# Minibinder design against streptothricin hydrolase

The target is streptothricin hydrolase from Pseudovibrio, or possibly one domain of it. The binder is an 88-residue minibinder.

Target sequence: MTHNTALLIIACQNDHFPGGKFELPKQMEAATNIVQLLKDARQHHEFVIHIKHVYEDPKSPYMAEGSFGAEINKMVWPRDGEPIVTKYNFNALEGTNLRELLTDHKIDDLVICGSMTQYCIVETARATLDLGYPVTVVYDACAASCMEFRGREVSVDDVQASIMASLIFSNAAVVSTDEFLTQPH

Starting binder: MRLVKVTEADYDRILDTLADDLLTADPEEKKLIVNALELVNRAYFRDDEGNFWYPEEQYQEIYQFVKNSGDTELAEYLQRVYKKSFNQ

The target site combines helix residues (M28, T32, V35, Q36, K39, F68) with loop residues (F17, P18, G19, E23, N73, K74, M75, W77). The binder meets it with helices 1 and 2, a loop and two strands. All structures here are predictions, and the binding outcomes are computed from them rather than measured. Each step mutates the parent sequence, meaning the best design so far, and is compared with it. Mutations always refer to the binder.

## First helix, second helix and strand contacts

Step 1 makes L15V, and the design is predicted to bind more tightly. In helix 1, leucine touches the target's K74, while valine touches both K74 and M75. The binder's Y11 also comes against K74. The shorter, branched side chain may fit this target loop more closely. L15V is carried forward.

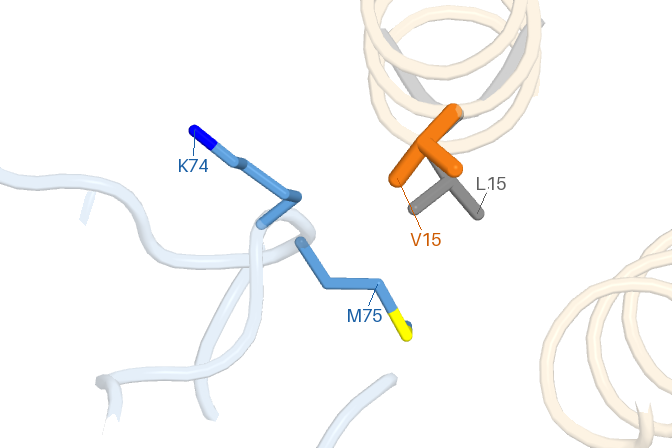
L15V beside target K74 and M75, with the old side chain in gray, the new one in orange and target residues in blue. The close-ups each come from a single predicted structure, whose polar contacts are dashed; the text counts only contacts that most of the models share.

Step 2 combines Y11M and R42L, and the modelled interface deteriorates sharply. M11 still meets target K74. In the binder's loop, L42 stays against target P18 but cannot form arginine's salt bridge to E23. Packing against target K74, V35 and M28 also thins elsewhere, and new salt bridges to K39 and E71 do not compensate. Neither mutation is isolated, and neither is kept.

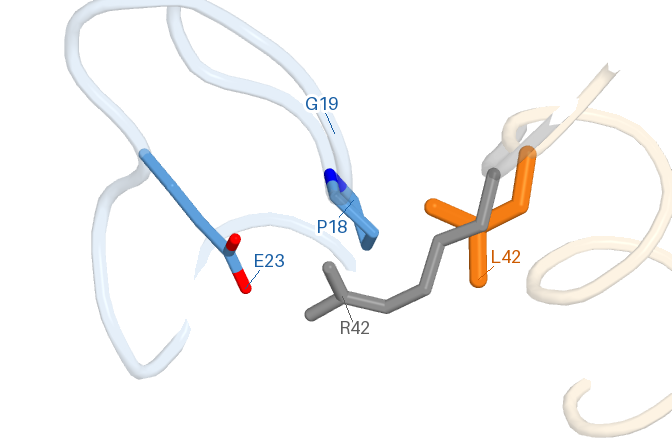
R42L with target P18, G19 and E23.

Step 3, L37F with E38P, gives a far poorer predicted binder. In the parent sequence, L37 rests against target M28 and M75, and E38 against P18. The variant cannot be placed reliably, so its contacts are unknown. Proline may disrupt helix 2, or phenylalanine may be too bulky here.

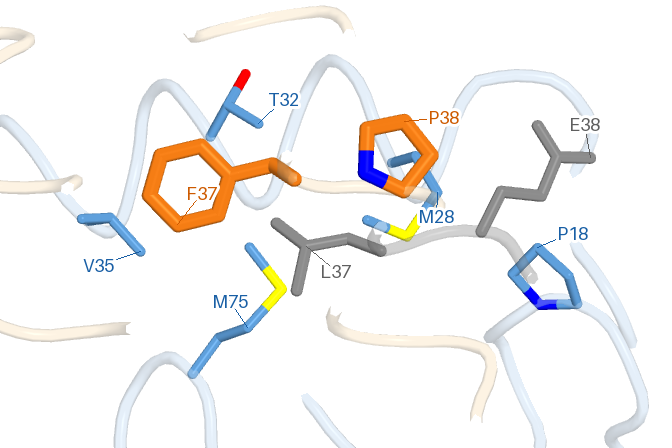
L37F and E38P with target P18, M28, T32, V35 and M75.

Step 4 introduces R46V alone, and the design is predicted to bind much more weakly. Arginine extends from strand 2 to lie against target F68, whereas valine makes no lasting target contact. In this parent sequence, the long side chain's reach to the aromatic ring appears to matter.

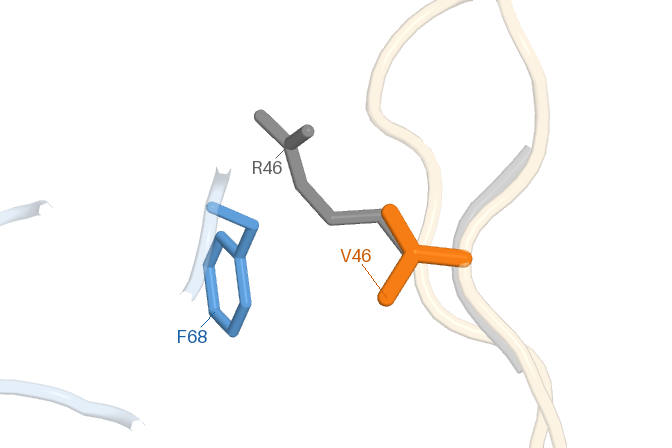
R46V with target F68.

## The helices facing target W77, M75 and P18

With D16M and A19T in step 5, the modelled interface improves. D16 has no stable partner on the target, but methionine reaches W77, whose ring suits a flexible nonpolar neighbor. T19 retains alanine's contact with target V35 and adds M75, while the binder's Y11 leaves K74. Either helix 1 mutation could account for the gain, and both join the parent sequence.

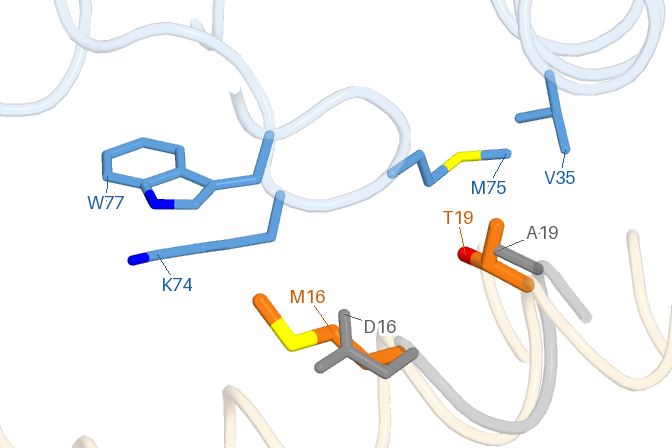
D16M and A19T with target V35, K74, M75 and W77.

Step 6 pairs E38F with N41I in helix 2, and predicted binding is about the same. F38 touches target P18, as glutamate does. I41 keeps target F17 and P18 and adds M28 and M75, but gives up asparagine's hydrogen bond to N73. The binder's V34 and L37 both lose M28, so gains and losses may cancel. The parent sequence stands.

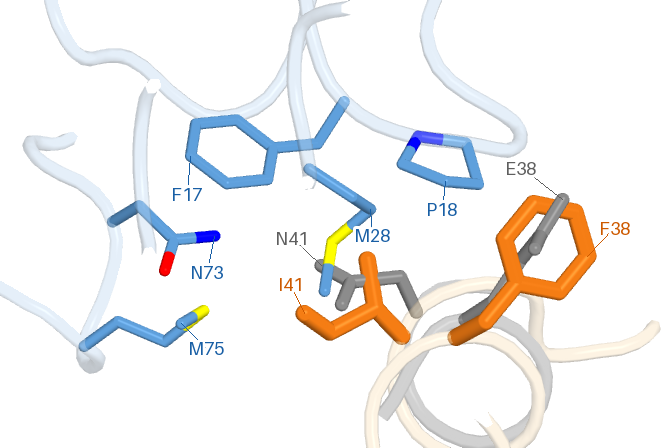
E38F and N41I with target F17, P18, M28, N73 and M75.

Step 7 makes L22G and R42Y, producing a poorer predicted binder. Glycine removes leucine's contact with target T32 and may loosen helix 1. Y42 lies against target P18 and G19 without the E23 salt bridge, and the binder's V34 loses M28. The cost cannot be assigned to either mutation alone.

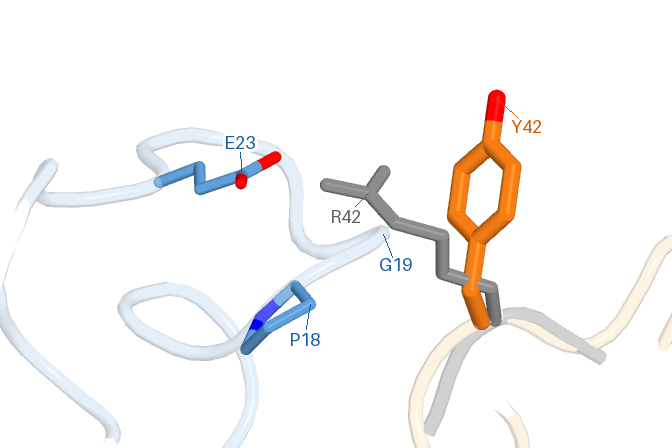
R42Y with target P18, G19 and E23.

V15I and E38Y, in step 8, leave the modelled interface about as good as before. Isoleucine, branched and nonpolar like valine, touches the same target residues, K74 and M75. Y38 adds target M28 to P18, and the binder's R42 gains G19, while V34 loses M28. The extra bulk brings no clear benefit, and neither mutation is kept.

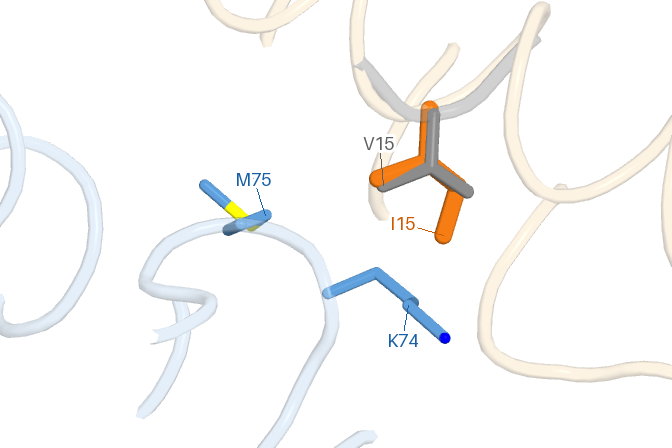
V15I with target K74 and M75.

## Around the target loops at E23 and N73

Step 9 makes R42G alone, and the design is predicted to bind more weakly. Glycine only grazes target P18 and G19, and the binder's V34 loses M28. The likely cost is the removal of both arginine's packing against P18 and its salt bridge to E23, although a more flexible loop could contribute.

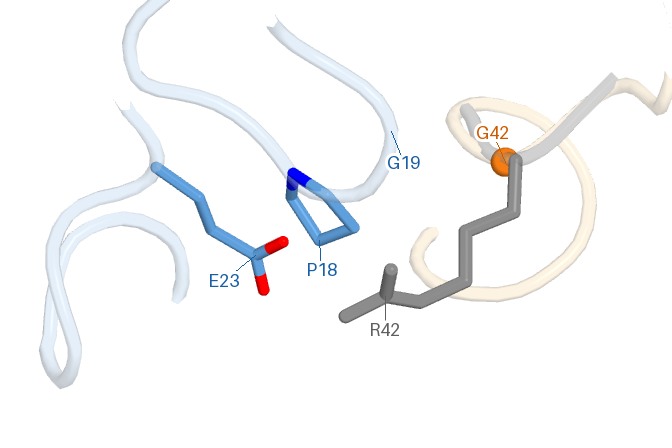
R42G with target P18, G19 and E23.

In step 10, N41Y comes with R42F, and the modelled interface deteriorates. Y41 preserves the contacts with target F17 and P18 and the N73 hydrogen bond, and adds M28. F42 covers target P18 and G19 but cannot pair with E23. Elsewhere, the binder's M16 gains K74 and its E38 loses P18. Given step 9, replacing arginine is a plausible cause, though tyrosine's own effect is unresolved.

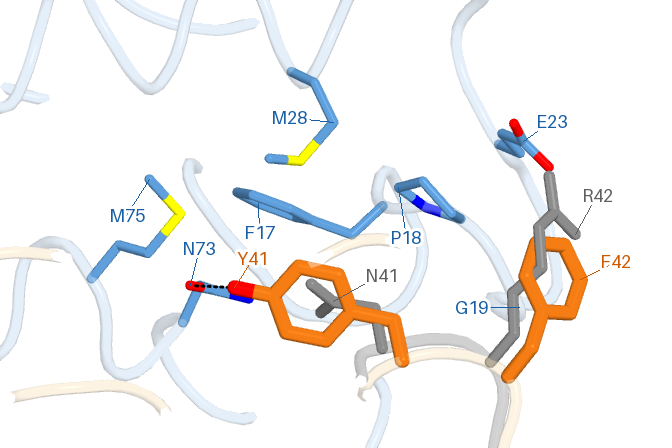
N41Y and R42F with target F17, P18, G19, E23, M28, N73 and M75.

Step 11, the reversion T19A, is an equally good predicted binder, or nearly so. Alanine keeps target M75 and lets go of V35, while the binder's Y11 gains F68 and V34 loses M28. Threonine seems dispensable, which points to D16M as the main source of the gain in step 5. The parent sequence retains T19.

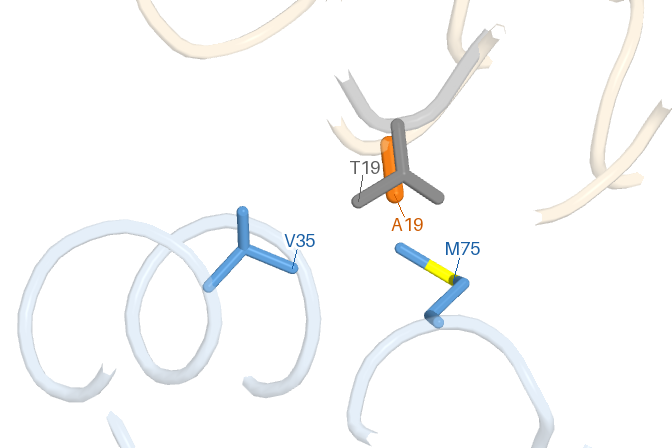
T19A with target V35 and M75.

Step 12 combines V15D and L37I, and the design is predicted to bind far more weakly. D15 still touches target K74 but loses M75, and the binder's M16 separates from W77. I37 keeps leucine's partners, target M28 and M75. A charge placed beside nonpolar M75 is the likelier problem, but the pair does not isolate it.

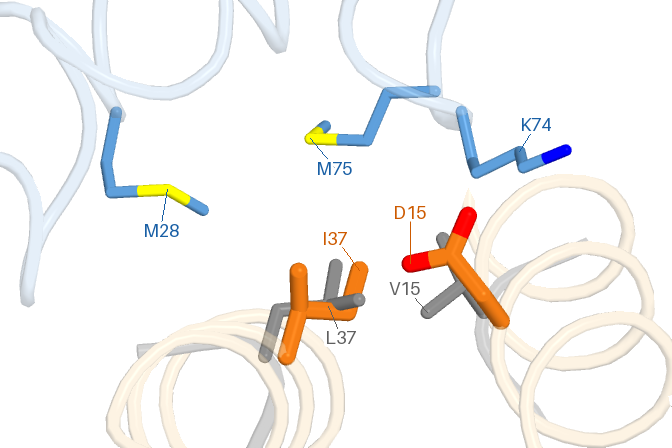
V15D and L37I with target M28, K74 and M75.

With N41E and R42N in step 13, predicted binding hardly changes. E41 keeps target P18 and the N73 hydrogen bond but loses F17. N42 touches target P18 and G19 with no salt bridge, and the binder's V34 loses M28. The contacts do not explain why these losses are tolerated, but the E23 bridge is evidently not required in every combination. Neither mutation is kept.

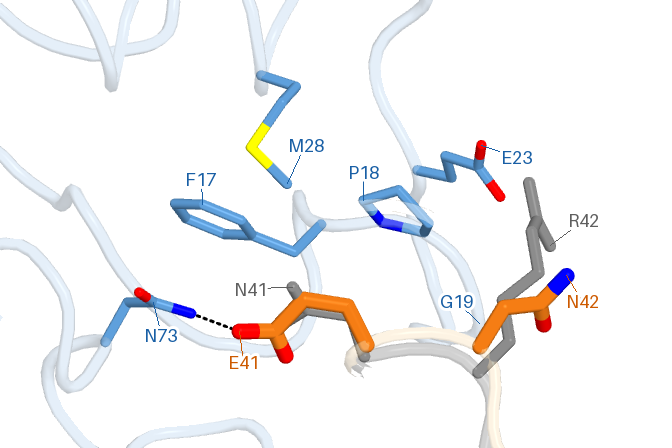
N41E and R42N with target F17, P18, G19, E23, M28 and N73.

## Contacts with target M28, F68 and M75

Step 14 makes T19A and E38K, and the modelled interface holds roughly level. A19 again keeps only target M75. K38 retains target P18, adds M28 and forms a salt bridge with E29. The binder's Y11 gains F68, M16 gains K74, and V34 loses M28. Since T19A alone is also neutral, the new charge pair appears to add little. The parent sequence is unchanged.

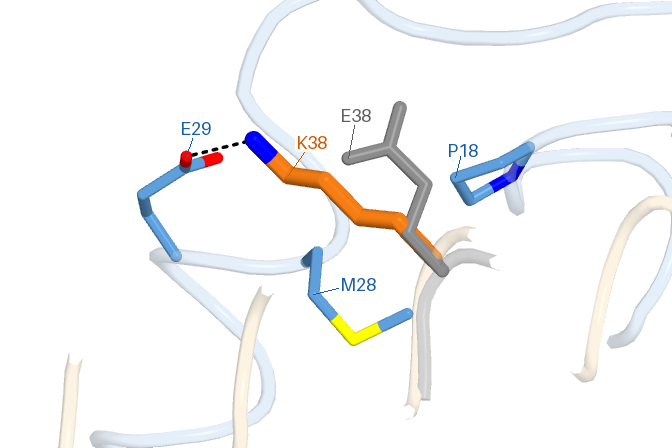
E38K with target P18, M28 and E29.

Step 15, N41Q with R46V, gives a comparable predicted binder. Q41 keeps target F17 and the N73 hydrogen bond but loses P18. V46 again falls short of target F68, and the binder's V34 loses M28. R46V is very costly in step 4, so glutamine or the changed parent sequence may offset it, though the contacts do not show how. The pair is not carried forward.

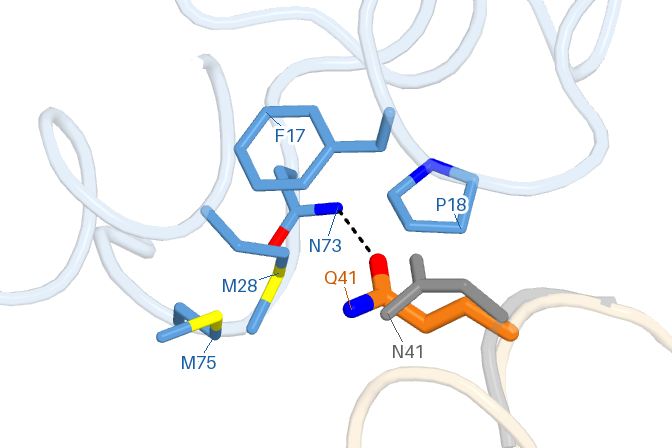
N41Q with target F17, P18, M28, N73 and M75.

Step 16 pairs T19A with N41F, and the design is predicted to bind more tightly. F41 gives up the hydrogen bond but spreads across target F17, P18, M28, N73 and M75, a largely nonpolar patch suited to an aromatic ring. A19 keeps target M75, while the binder's Y11 gains F68 and M16 gains K74. Because T19A alone changes little, N41F probably drives the gain. In contrast to step 6, the binder's V34 and L37 also stay against M28. Both mutations enter the parent sequence.

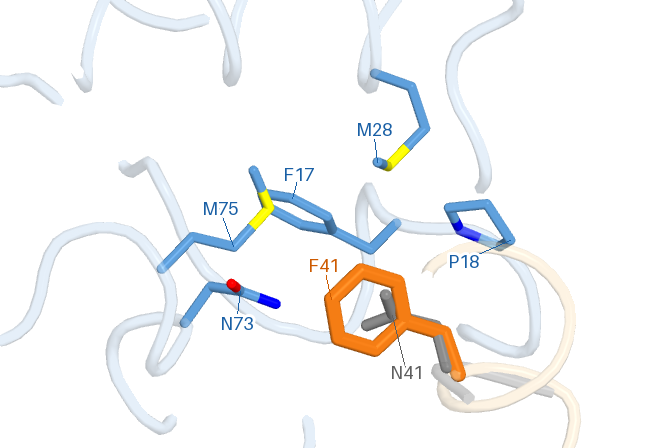
N41F with target F17, P18, M28, N73 and M75.

M16Y, in step 17, makes little difference to predicted binding. Methionine now touches only target K74, whereas tyrosine reaches both K74 and W77. Either large side chain seems adequate here, and M16 stays.

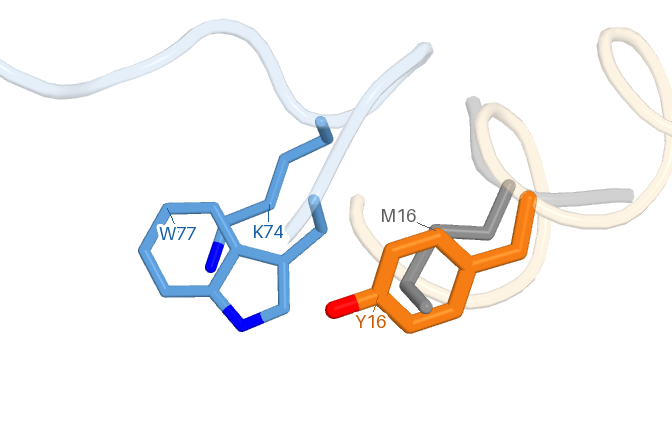
M16Y with target K74 and W77.

Step 18 makes A19S, and the modelled interface neither improves nor deteriorates appreciably. Serine touches target M75 as alanine does, although the binder's Y11 loses F68. The position appears to accept small side chains with or without a hydroxyl. A19 stays.

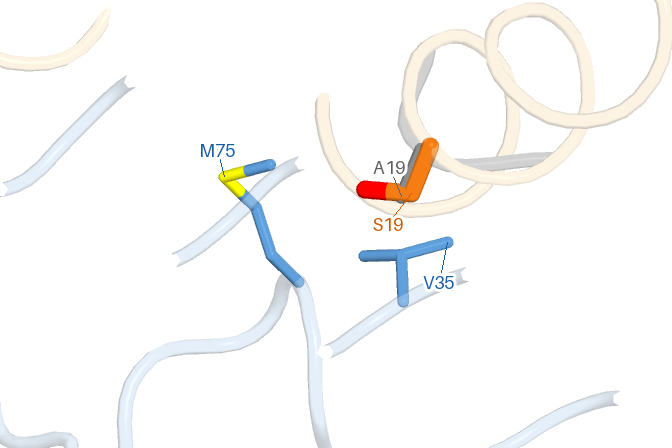
A19S with target V35 and M75.

## The whole interface

The best design comes from step 16. It differs from the start by L15V, D16M and N41F, with position 19 back at alanine. It is a far better predicted binder than the start, and its interface is modelled with confidence.

Final binder: MRLVKVTEADYDRIVMTLADDLLTADPEEKKLIVNALELVFRAYFRDDEGNFWYPEEQYQEIYQFVKNSGDTELAEYLQRVYKKSFNQ

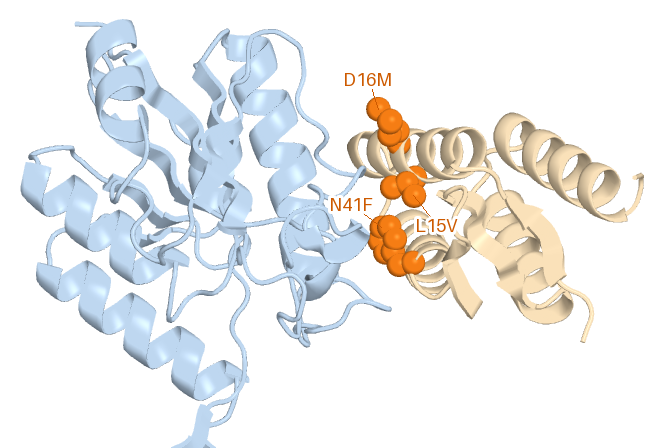
The final complex, with the target in pale blue, the binder in pale orange and side chains that differ from the start as orange spheres.

The predictions favor a nonpolar center around target M28 and M75. At binder position 41 they prefer phenylalanine, which links these methionines to F17 and P18. Position 15 suits valine, or probably isoleucine, against target K74 and M75. Position 16 suits methionine or tyrosine near K74 and W77, and small residues serve at 19. The best design also keeps leucines at 22, 23 and 37 against the target's helical surface, and a salt bridge from D12 to target K74.

Around this center, the predictions favor keeping R42 against target P18 and E23, and R46 alongside the binder's F52 at target F68, although each arginine is replaceable in one combination. Aromatic residues or lysine at position 38 bring no evident advantage. Glycine at 42 is best avoided, and hydrophobic residues there appear only in poorer predicted binders. The same caution applies to Y11M, V15D, L22G, L37F, L37I and E38P, each seen only in a pair, with the strongest chemical case against a charge at 15 and helix-breaking residues at 22 and 38.